# Side-chain changes in an antibody Fv modelled against a biotin carboxyl carrier protein

The target was the biotin carboxyl carrier protein subunit of acetyl-CoA carboxylase from Bradyrhizobium, or possibly one domain of it.

Target sequence: MLMVETRIVAELSGRIISLSVGVGDKVGEGQEVAVVEAMKMEIPLASPVSGVVVGVFCQPDEMVSEGAPILSIKFASEEGSHDA

Starting Fv, with heavy chain (HC) and light chain (LC) each numbered sequentially: VH: EVQLQESGPSLVKPSQTLSLTCSVTGDSKSSGFGSWIRKFPGNKLEYMGYILPEDMTYYHPSLKSRISITRDTSKNQHYLQLSSVTTEDTATYYCANLDGIYWGEGTLVTVSA VL: DIVLTQSPATLSVTPGDSVSLSCRASQSIYDYLHWYQQKSHESPRLLIKYASLSLSGIPSRFSGSGSGTDFTLSINSVETEDFGMYFCQQGNNDPSTFGGGTKLEIK

Backbone model:
Amino acid sequence: MLMVETRIVAELSGRIISLSVGVGDKVGEGQEVAVVEAMKMEIPLASPVSGVVVGVFCQPDEMVSEGAPILSIKFASEEGSHDA
Amino acid sequence: EVQLQESGPSLVKPSQTLSLTCSVTGDSKSSGFGSWIRKFPGNKLEYMGYILPEDMTYYHPSLKSRISITRDTSKNQHYLQLSSVTTEDTATYYCANLDGIYWGEGTLVTVSA
Amino acid sequence: DIVLTQSPATLSVTPGDSVSLSCRASQSIYDYLHWYQQKSHESPRLLIKYASLSLSGIPSRFSGSGSGTDFTLSINSVETEDFGMYFCQQGNNDPSTFGGGTKLEIK
Repeated sequence: MLMVETRIVAELSGRIISLSVGVGDKVGEGQEVAVVEAMKMEIPLASPVSGVVVGVFCQPDEMVSEGAPILSIKFASEEGSHDA
Repeated sequence: EVQLQESGPSLVKPSQTLSLTCSVTGDSKSSGFGSWIRKFPGNKLEYMGYILPEDMTYYHPSLKSRISITRDTSKNQHYLQLSSVTTEDTATYYCANLDGIYWGEGTLVTVSA
Repeated sequence: DIVLTQSPATLSVTPGDSVSLSCRASQSIYDYLHWYQQKSHESPRLLIKYASLSLSGIPSRFSGSGSGTDFTLSINSVETEDFGMYFCQQGNNDPSTFGGGTKLEIK
């Protein structure tokens, strides 16, 4: 297996409401890892893969731009693809 | 604030095992997971490997037969062991957290008879 | 292993100059390219992650660009504290690899 990294990004500019995980935490596919407030809605962000959080790039209450990395996850991939 | 510090001997004889400790302190929930990087004379950096939860490790292929990275989460520490060292292993050794934001001060290890 | 080639090896500049440092990968690494600064007797300092993400506390004069195989670190109006070594690192494939560095020095 190849170990690869994927990122969870802000799909819209918004404010980080919460982060449920930190560097070193294991996460499952579909597990909520963050909540972003955008356009007056709370938008949960979920991990697309089972893996380990290897980077966190924002804090609660921080404003983030569309596309900004919020956290990164390292996972085993048969093909080496960054996408699940 | 998270702080990392390497510790261990600064001089190791050829054929011996180099053993270093990375200690993590601060307000982090750090679990003693992280990576080891070394800088050779001449400013060449090498990513040696890392350790993740459940003792999942990755080692640089050139070091795979000689390297071991382990951890003790109760002490917020992780460890590097590099066996059968030669003078070519002389370098400054750094530990860093997994995202590369926090690094230790580095420790120079000289391999000499 | 993915080879990162940094150029030039040395840049000699006067404070106030704007400069660009190049990093080229031997194959596509998408945007998994990170930039570090290392001054004498200090540990590496992460400046830019994922080609263009500026880290908290990094002066705005530092910016990164590029994707695929060609990447650039730009420093607008170099300050005296900016002199030192600059390294790129790829995180696309294990083993992670570093470029050979660019030395930024005062002219």

All structures and binding effects described here were predicted by computation, and none was measured.

## The heavy-chain loops and CDR-L2

The first trial combined HC Tyr58Phe + Leu98Met, and predicted binding was stronger than for the starting design. Position 58, in CDR-H2, had no lasting contact with the target as either residue. In CDR-H3, Leu98 had lain against target Val23 and Val54, whereas methionine kept only Val54. Nearby, HC Asp99 gained a contact with target Phe57, while LC Tyr32 lost one with target Arg7. A flexible, unbranched methionine may have let the loop settle better on this nonpolar surface, but neither change was tested alone. Both were carried forward as the running best.

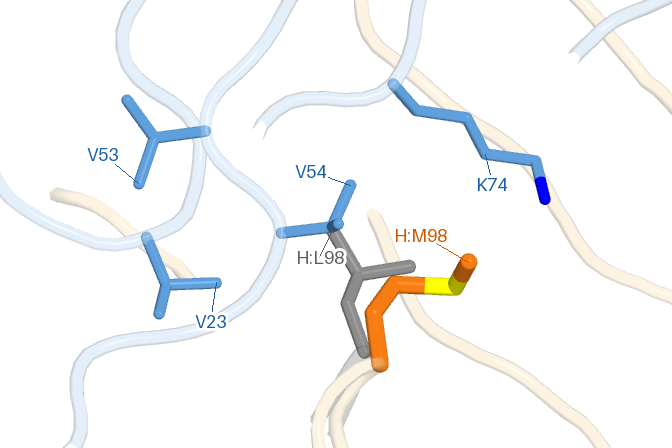
HC Leu98Met near target Val23, Val54 and Lys74, with the old side chain in gray, the new one in orange and target residues in blue. Dashes in these pictures mark polar contacts in a single prediction; the text counts only contacts that most of the models share.

LC Leu53Phe, in CDR-L2, ranked higher than the running best. Leucine had rested on target Phe57 and Pro69, and phenylalanine retained both and reached Ala68 as well. HC Asp99 also acquired a hydrogen bond to the backbone of target Val56. Aromatic faces pair well with proline rings, so the flat side chain probably suited this nonpolar patch of target loops. The change was kept.

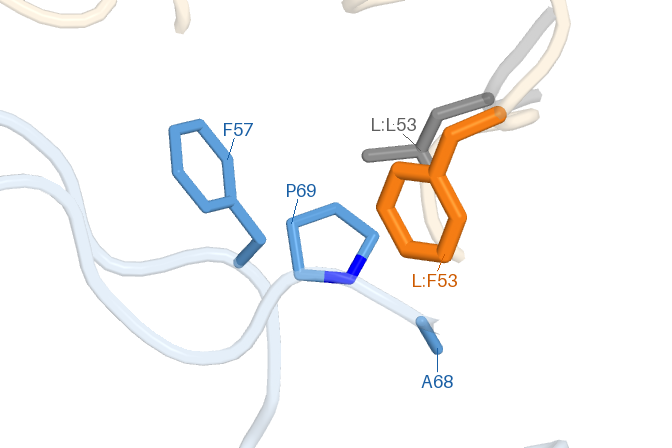
LC Leu53Phe beside target Phe57, Ala68 and Pro69.

With HC Ser30Thr, in CDR-H1, predicted binding was about the same. Serine had touched target Gly24, while threonine made no persistent contact, suggesting that this small contact contributed little. Serine stayed.

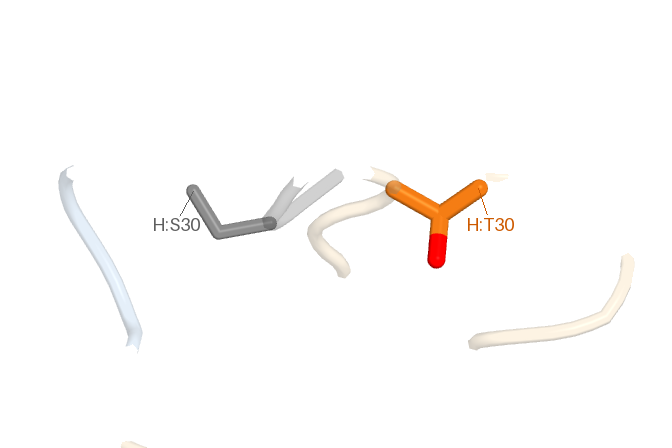
HC Ser30Thr, with the old binder laid onto the new pose and no target residue near enough to draw.

LC Ser54Leu likewise scored level with the running best and was not adopted. Although next to LC Phe53 in CDR-L2, the position did not steadily engage the target as either residue, so the added hydrophobic bulk apparently had nothing to cover.

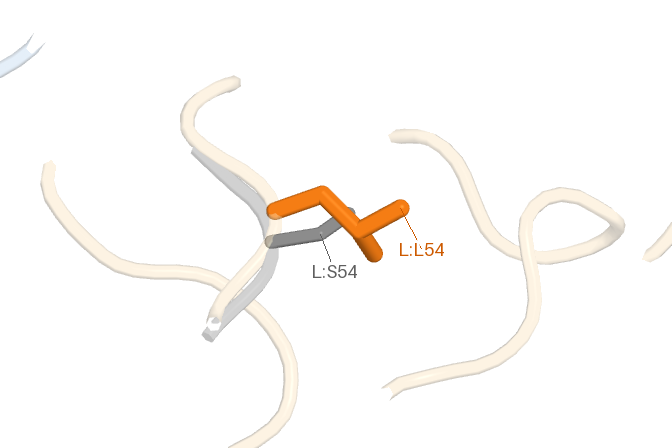
LC Ser54Leu, with no target residue close enough to be shown.

## CDR-H1 and CDR-H3 around target Gly24 and Val54

HC Phe33Val gave a better predicted binder and became the running best. The CDR-H1 phenylalanine had only grazed target Gly24, whereas valine sat against it. Glycine has no side chain and leaves its backbone exposed, which a compact residue may approach more easily than a large ring. The gain came despite the loss of the contact between HC Leu52 and target Val54, and of the hydrogen bond from HC Asp99 to target Val56.

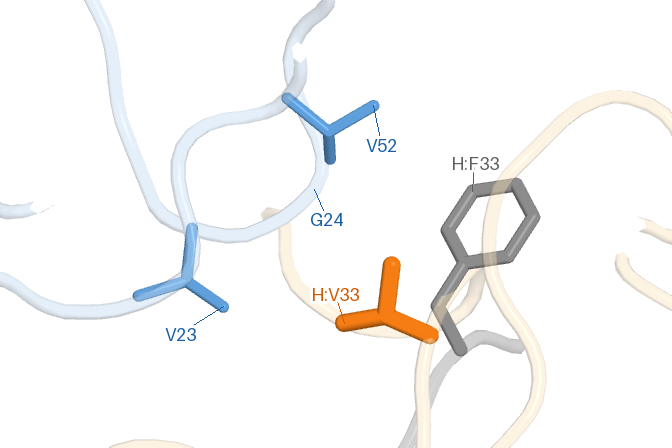
HC Phe33Val facing target Val23, Gly24 and Val52.

Predicted binding was weaker with HC Asp99Phe, which was discarded. This CDR-H3 aspartate had formed a backbone-to-backbone hydrogen bond with target Val54 and lain against Gly55 and Phe57. Phenylalanine touched all of these and Val23, but the hydrogen bond was absent. HC Ile101 also left target Phe57, and HC Ser30 lost the backbone hydrogen bond that it made with target Val23 in the running best. The rigid ring may have been too bulky to lie along the target strand without disturbing its neighbours.

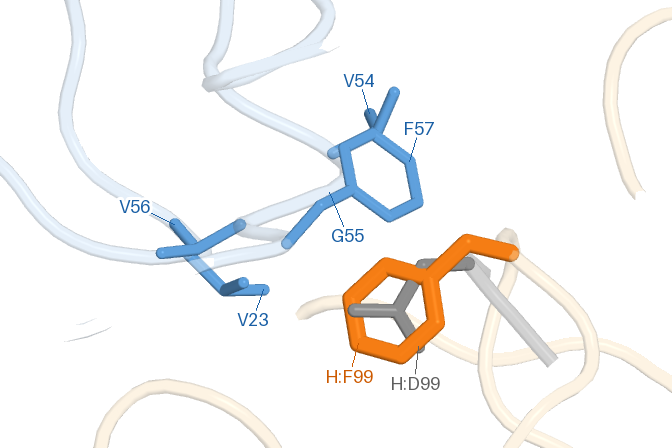
HC Asp99Phe alongside target Val23, Val54, Gly55 and Phe57.

HC Val33Ile left the ranking essentially unchanged. The longer side chain kept target Gly24 and extended to Val23 and Val54, while the HC Ser30 backbone bond again disappeared. The site thus seemed to accept either β-branched aliphatic residue, with no net reward for wider contact. Valine was retained.

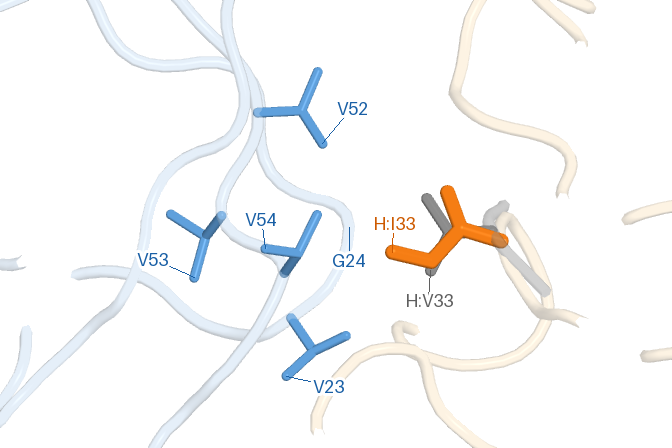
HC Val33Ile next to target Val23, Gly24 and Val54.

## CDR-L2 at target Glu5 and Pro69

LC Tyr50Phe scored about the same as the running best and was not kept. Tyrosine had hydrogen-bonded to target Glu5 and lain among Glu5, Arg7, Phe57 and Pro69. Without the hydroxyl, all contact with Glu5 went, as did the HC Ser30 backbone bond, but the ring held its other partners. The hydroxyl therefore appeared dispensable, perhaps because water can satisfy a surface glutamate equally well.

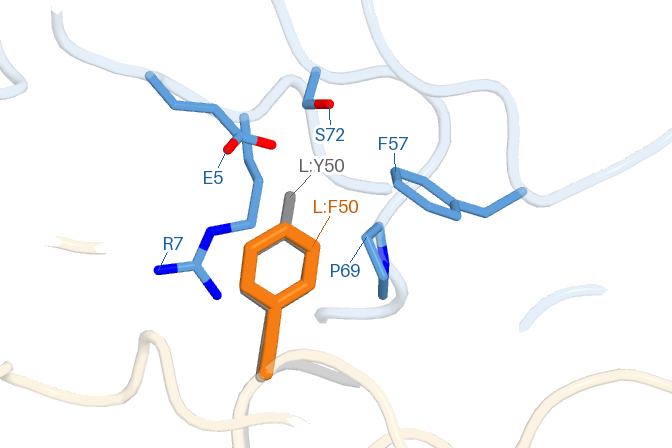
LC Tyr50Phe among target Glu5, Arg7, Phe57 and Pro69.

LC Phe53Gln ranked lower, so phenylalanine stayed. In the current running best, the ring's only steady partner was target Pro69, which glutamine also touched. HC Ser30 lost both its hydrogen bond and its packing with target Val23. The local contacts did not explain the decline, although a flexible polar amide would be expected to cover proline less well than an aromatic face.

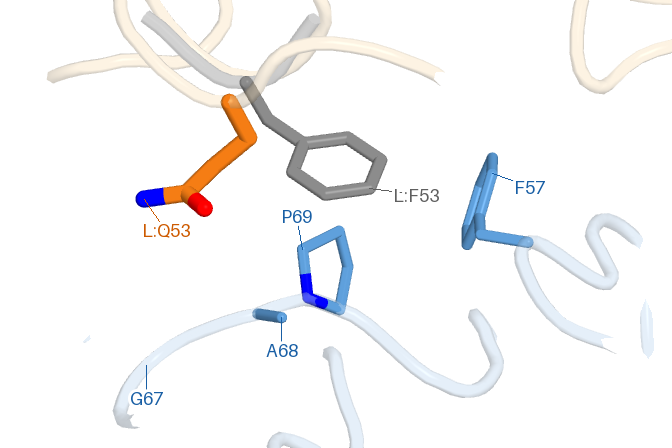
LC Phe53Gln near target Phe57, Ala68 and Pro69.

## The target strands and adjoining loops

The pair HC Leu52Trp + Ile101Met scored far below the running best and was dropped. In CDR-H2, Leu52 had only brushed target Met3, Val54 and Lys74, whereas tryptophan pressed against Met3 and Val52. HC Met56 lost its own contact with target Met3, and the HC Ser30 backbone bond was absent. In CDR-H3, position 101 touched target Phe57 as either residue. Crowding by the large indole was a plausible cause, but the methionine's share could not be separated.

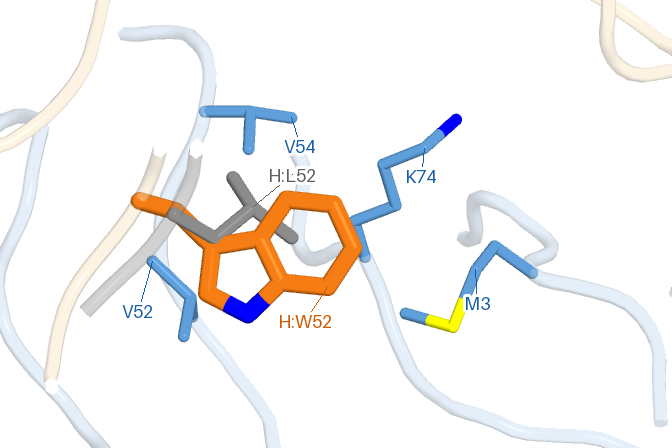
HC Leu52Trp facing target Met3, Val52, Val54 and Lys74.

LC Phe53Ile produced a poorer predicted binder and was also set aside. Isoleucine still touched target Pro69, and the only contact lost was the HC Ser30 backbone bond, which had also vanished in neutral trials. Since leucine and isoleucine had both fallen short of phenylalanine, hydrophobicity alone seemed insufficient here, and ring shape probably mattered.

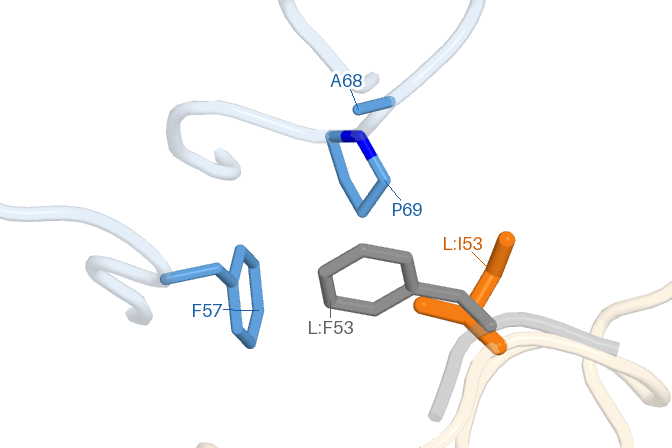
LC Phe53Ile beside target Phe57, Ala68 and Pro69.

HC Asp99Met made no appreciable difference to predicted binding. Methionine lacked the backbone hydrogen bond to target Val54, but lay along Val54, Gly55 and Phe57 and reached Ser72. Around it, HC Pro53 moved from target Lys26 to Gly24, HC Val33 left Gly24, and HC Ser30 lost its backbone bond. A flexible side chain could apparently be accommodated where the ring had not been, and the negative charge was not essential. Aspartate remained.

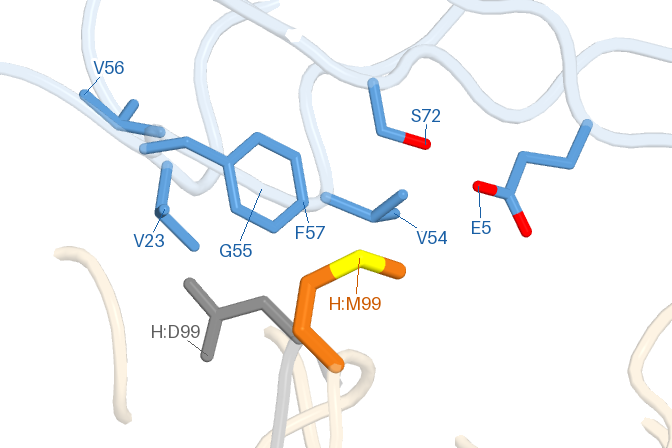
HC Asp99Met along target Val54, Gly55, Phe57 and Ser72.

For HC Lys29Val, in CDR-H1, the ranking was much as before, and lysine was kept. It had only skimmed target Val23, Gly24 and Asp25. Valine made no lasting contact, and the neighbouring HC Ser30 bond was lost. Any attraction between the lysine and target Asp25 was presumably too loose to matter.

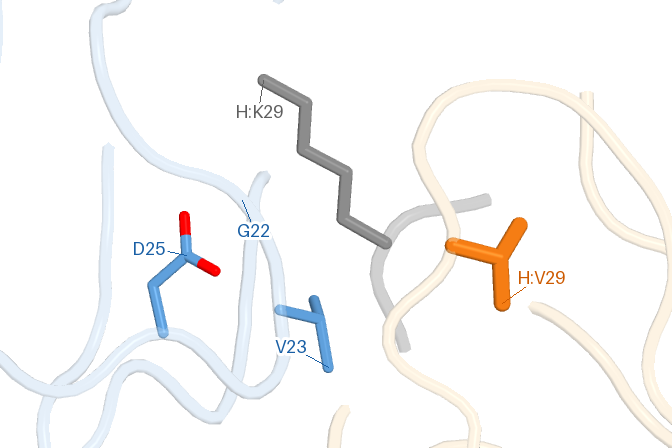
HC Lys29Val near target Gly22, Val23 and Asp25.

## Polar and charged side chains across the interface

LC Asn92Ser, in CDR-L3, ranked alongside the running best and was not adopted. Asparagine had hydrogen-bonded to target His82, and serine did so too, adding a bond through its backbone. Either small polar residue seemed adequate for this histidine near the target's C-terminus.

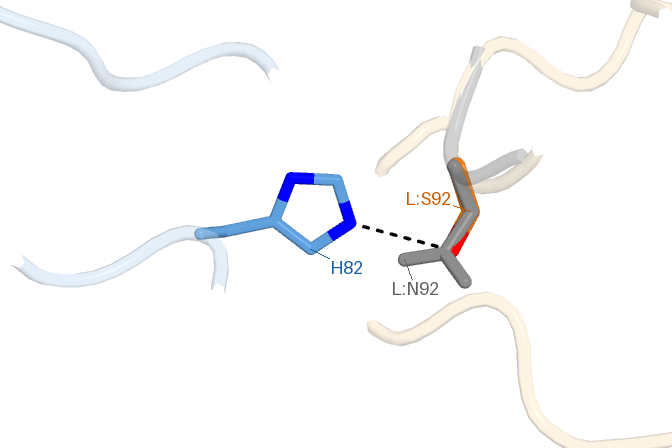
LC Asn92Ser with target His82.

Predicted binding weakened with LC Phe53Glu, and phenylalanine again stayed. Glutamate touched target Pro69 as the ring had, and no contact was lost elsewhere, so the contacts alone offered no explanation. Placing a carboxylate against a nonpolar patch may carry a desolvation cost, but the absence of an aromatic face was the feature shared by every lower-ranking residue here.

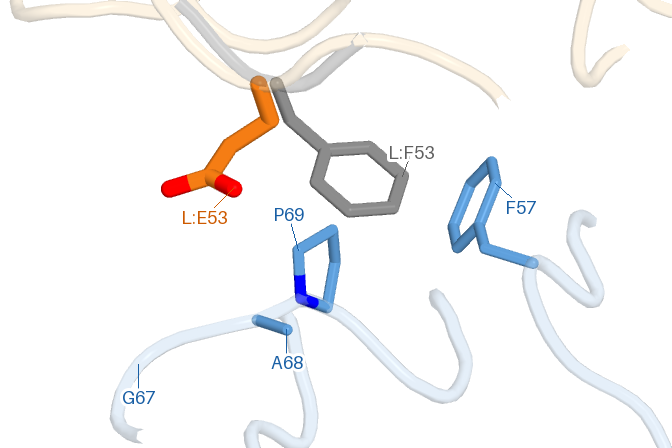
LC Phe53Glu near target Phe57, Ala68 and Pro69.

HC Asp99Ile scored on a par with the running best and was not carried forward. Isoleucine kept target Gly55 and Phe57 but lost the backbone bond to Val54, and HC Ser30, Val33 and Pro53 changed partners or lost contacts as they had with methionine. Because both aliphatic residues gave up the Val54 bond at no net cost, its loss alone was unlikely to explain the phenylalanine result. Aromatic bulk remained the more plausible reason.

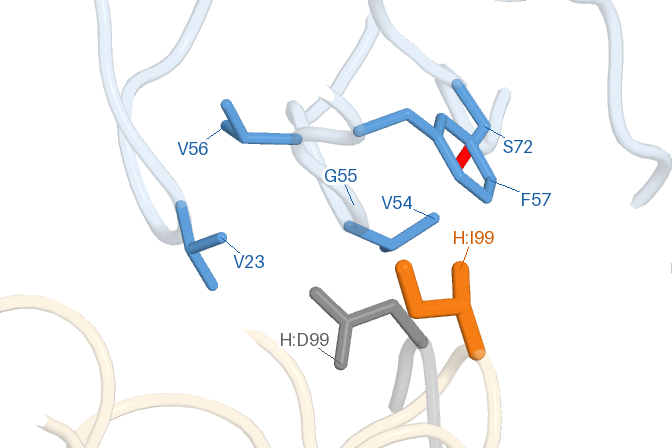
HC Asp99Ile alongside target Val54, Gly55 and Phe57.

Lengthening an acidic side chain in CDR-L3, LC Asp94Glu, left predicted binding about where it was. The salt bridge to target Lys74 persisted, although the HC Ser30 backbone bond did not. The flexible lysine could probably meet a carboxylate at either distance. Aspartate was retained.

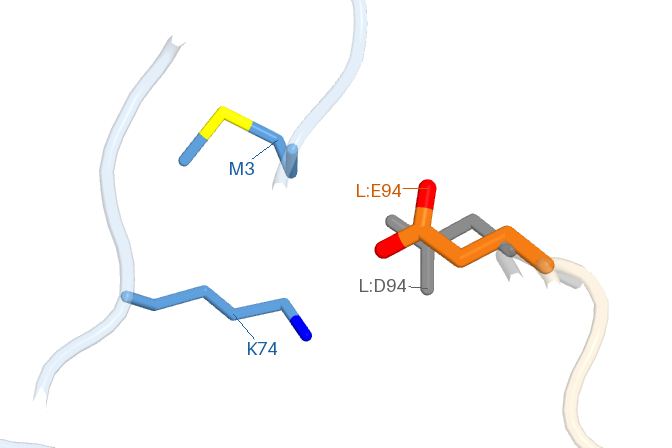
LC Asp94Glu near target Met3 and Lys74.

LC Tyr30Asn, in CDR-L1, scored neither clearly above nor below the running best and was not kept. Tyrosine had made only glancing contact with target His82, and asparagine had no steady partner. LC Tyr32 and Asn92 also lost their hold on His82, and the HC Ser30 backbone bond was absent. That so much could go without penalty suggested that the histidine was peripheral.

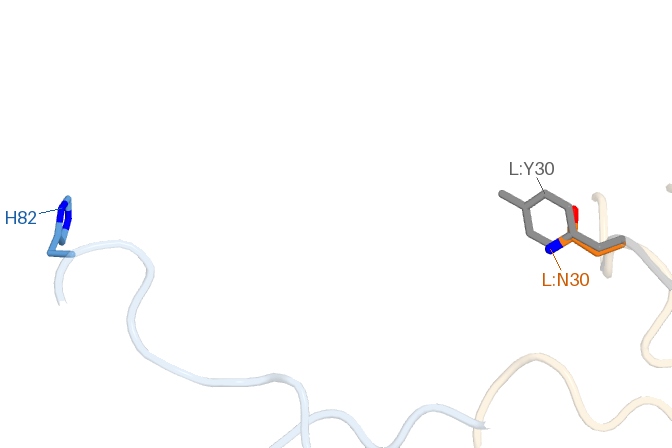
LC Tyr30Asn near target His82.

## The resulting design and the target's preferences

The best design overall carried HC Phe33Val + Tyr58Phe + Leu98Met and LC Leu53Phe. It ranked far higher than the starting design, and its interface was predicted with confidence.

Its sequence was: VH: EVQLQESGPSLVKPSQTLSLTCSVTGDSKSSGVGSWIRKFPGNKLEYMGYILPEDMTFYHPSLKSRISITRDTSKNQHYLQLSSVTTEDTATYYCANMDGIYWGEGTLVTVSA VL: DIVLTQSPATLSVTPGDSVSLSCRASQSIYDYLHWYQQKSHESPRLLIKYASFSLSGIPSRFSGSGSGTDFTLSINSVETEDFGMYFCQQGNNDPSTFGGGTKLEIK

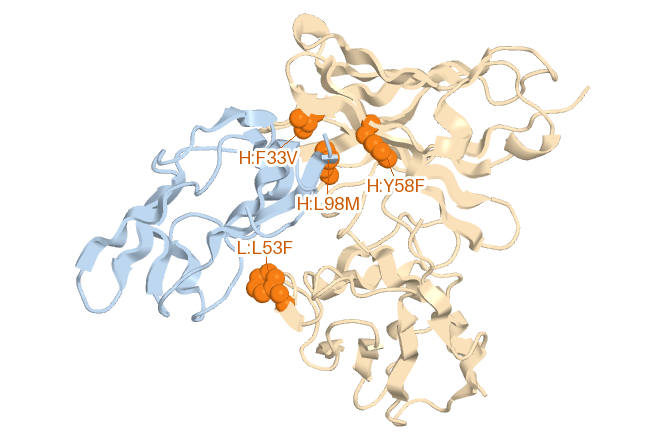
The whole final complex, with the target in pale blue, the binder in pale orange and side chains that differ from the start as orange spheres.

The predictions favored a binder that covered the nonpolar surface of target Val54, Gly55, Phe57 and Pro69 with well-fitted side chains. The clearest preference was for an aromatic ring at LC 53, over target Pro69, where phenylalanine outranked leucine, isoleucine, glutamine and glutamate. The ring at LC 50 lay on the same patch and served with or without its hydroxyl. Opposite target Gly24, HC 33 was best as valine or isoleucine. HC 99 accepted aspartate, methionine or isoleucine along the target strand, and Met98 on target Val54 was favored as tested, together with HC Phe58.

Around this surface, the modelled binder paired acidic residues with the target's basic ones: HC Glu54 with Lys26, LC Asp31 with Arg7, and LC Asp94 with Lys74. Only the last pairing was varied, and either acid served. Changes at HC 29 and 30 and at LC 30, 54 and 92 offered no predicted gain. The predictions argued against phenylalanine at HC 33 or 99, against the non-aromatic residues tried at LC 53, and most strongly against HC Trp52 combined with Met101.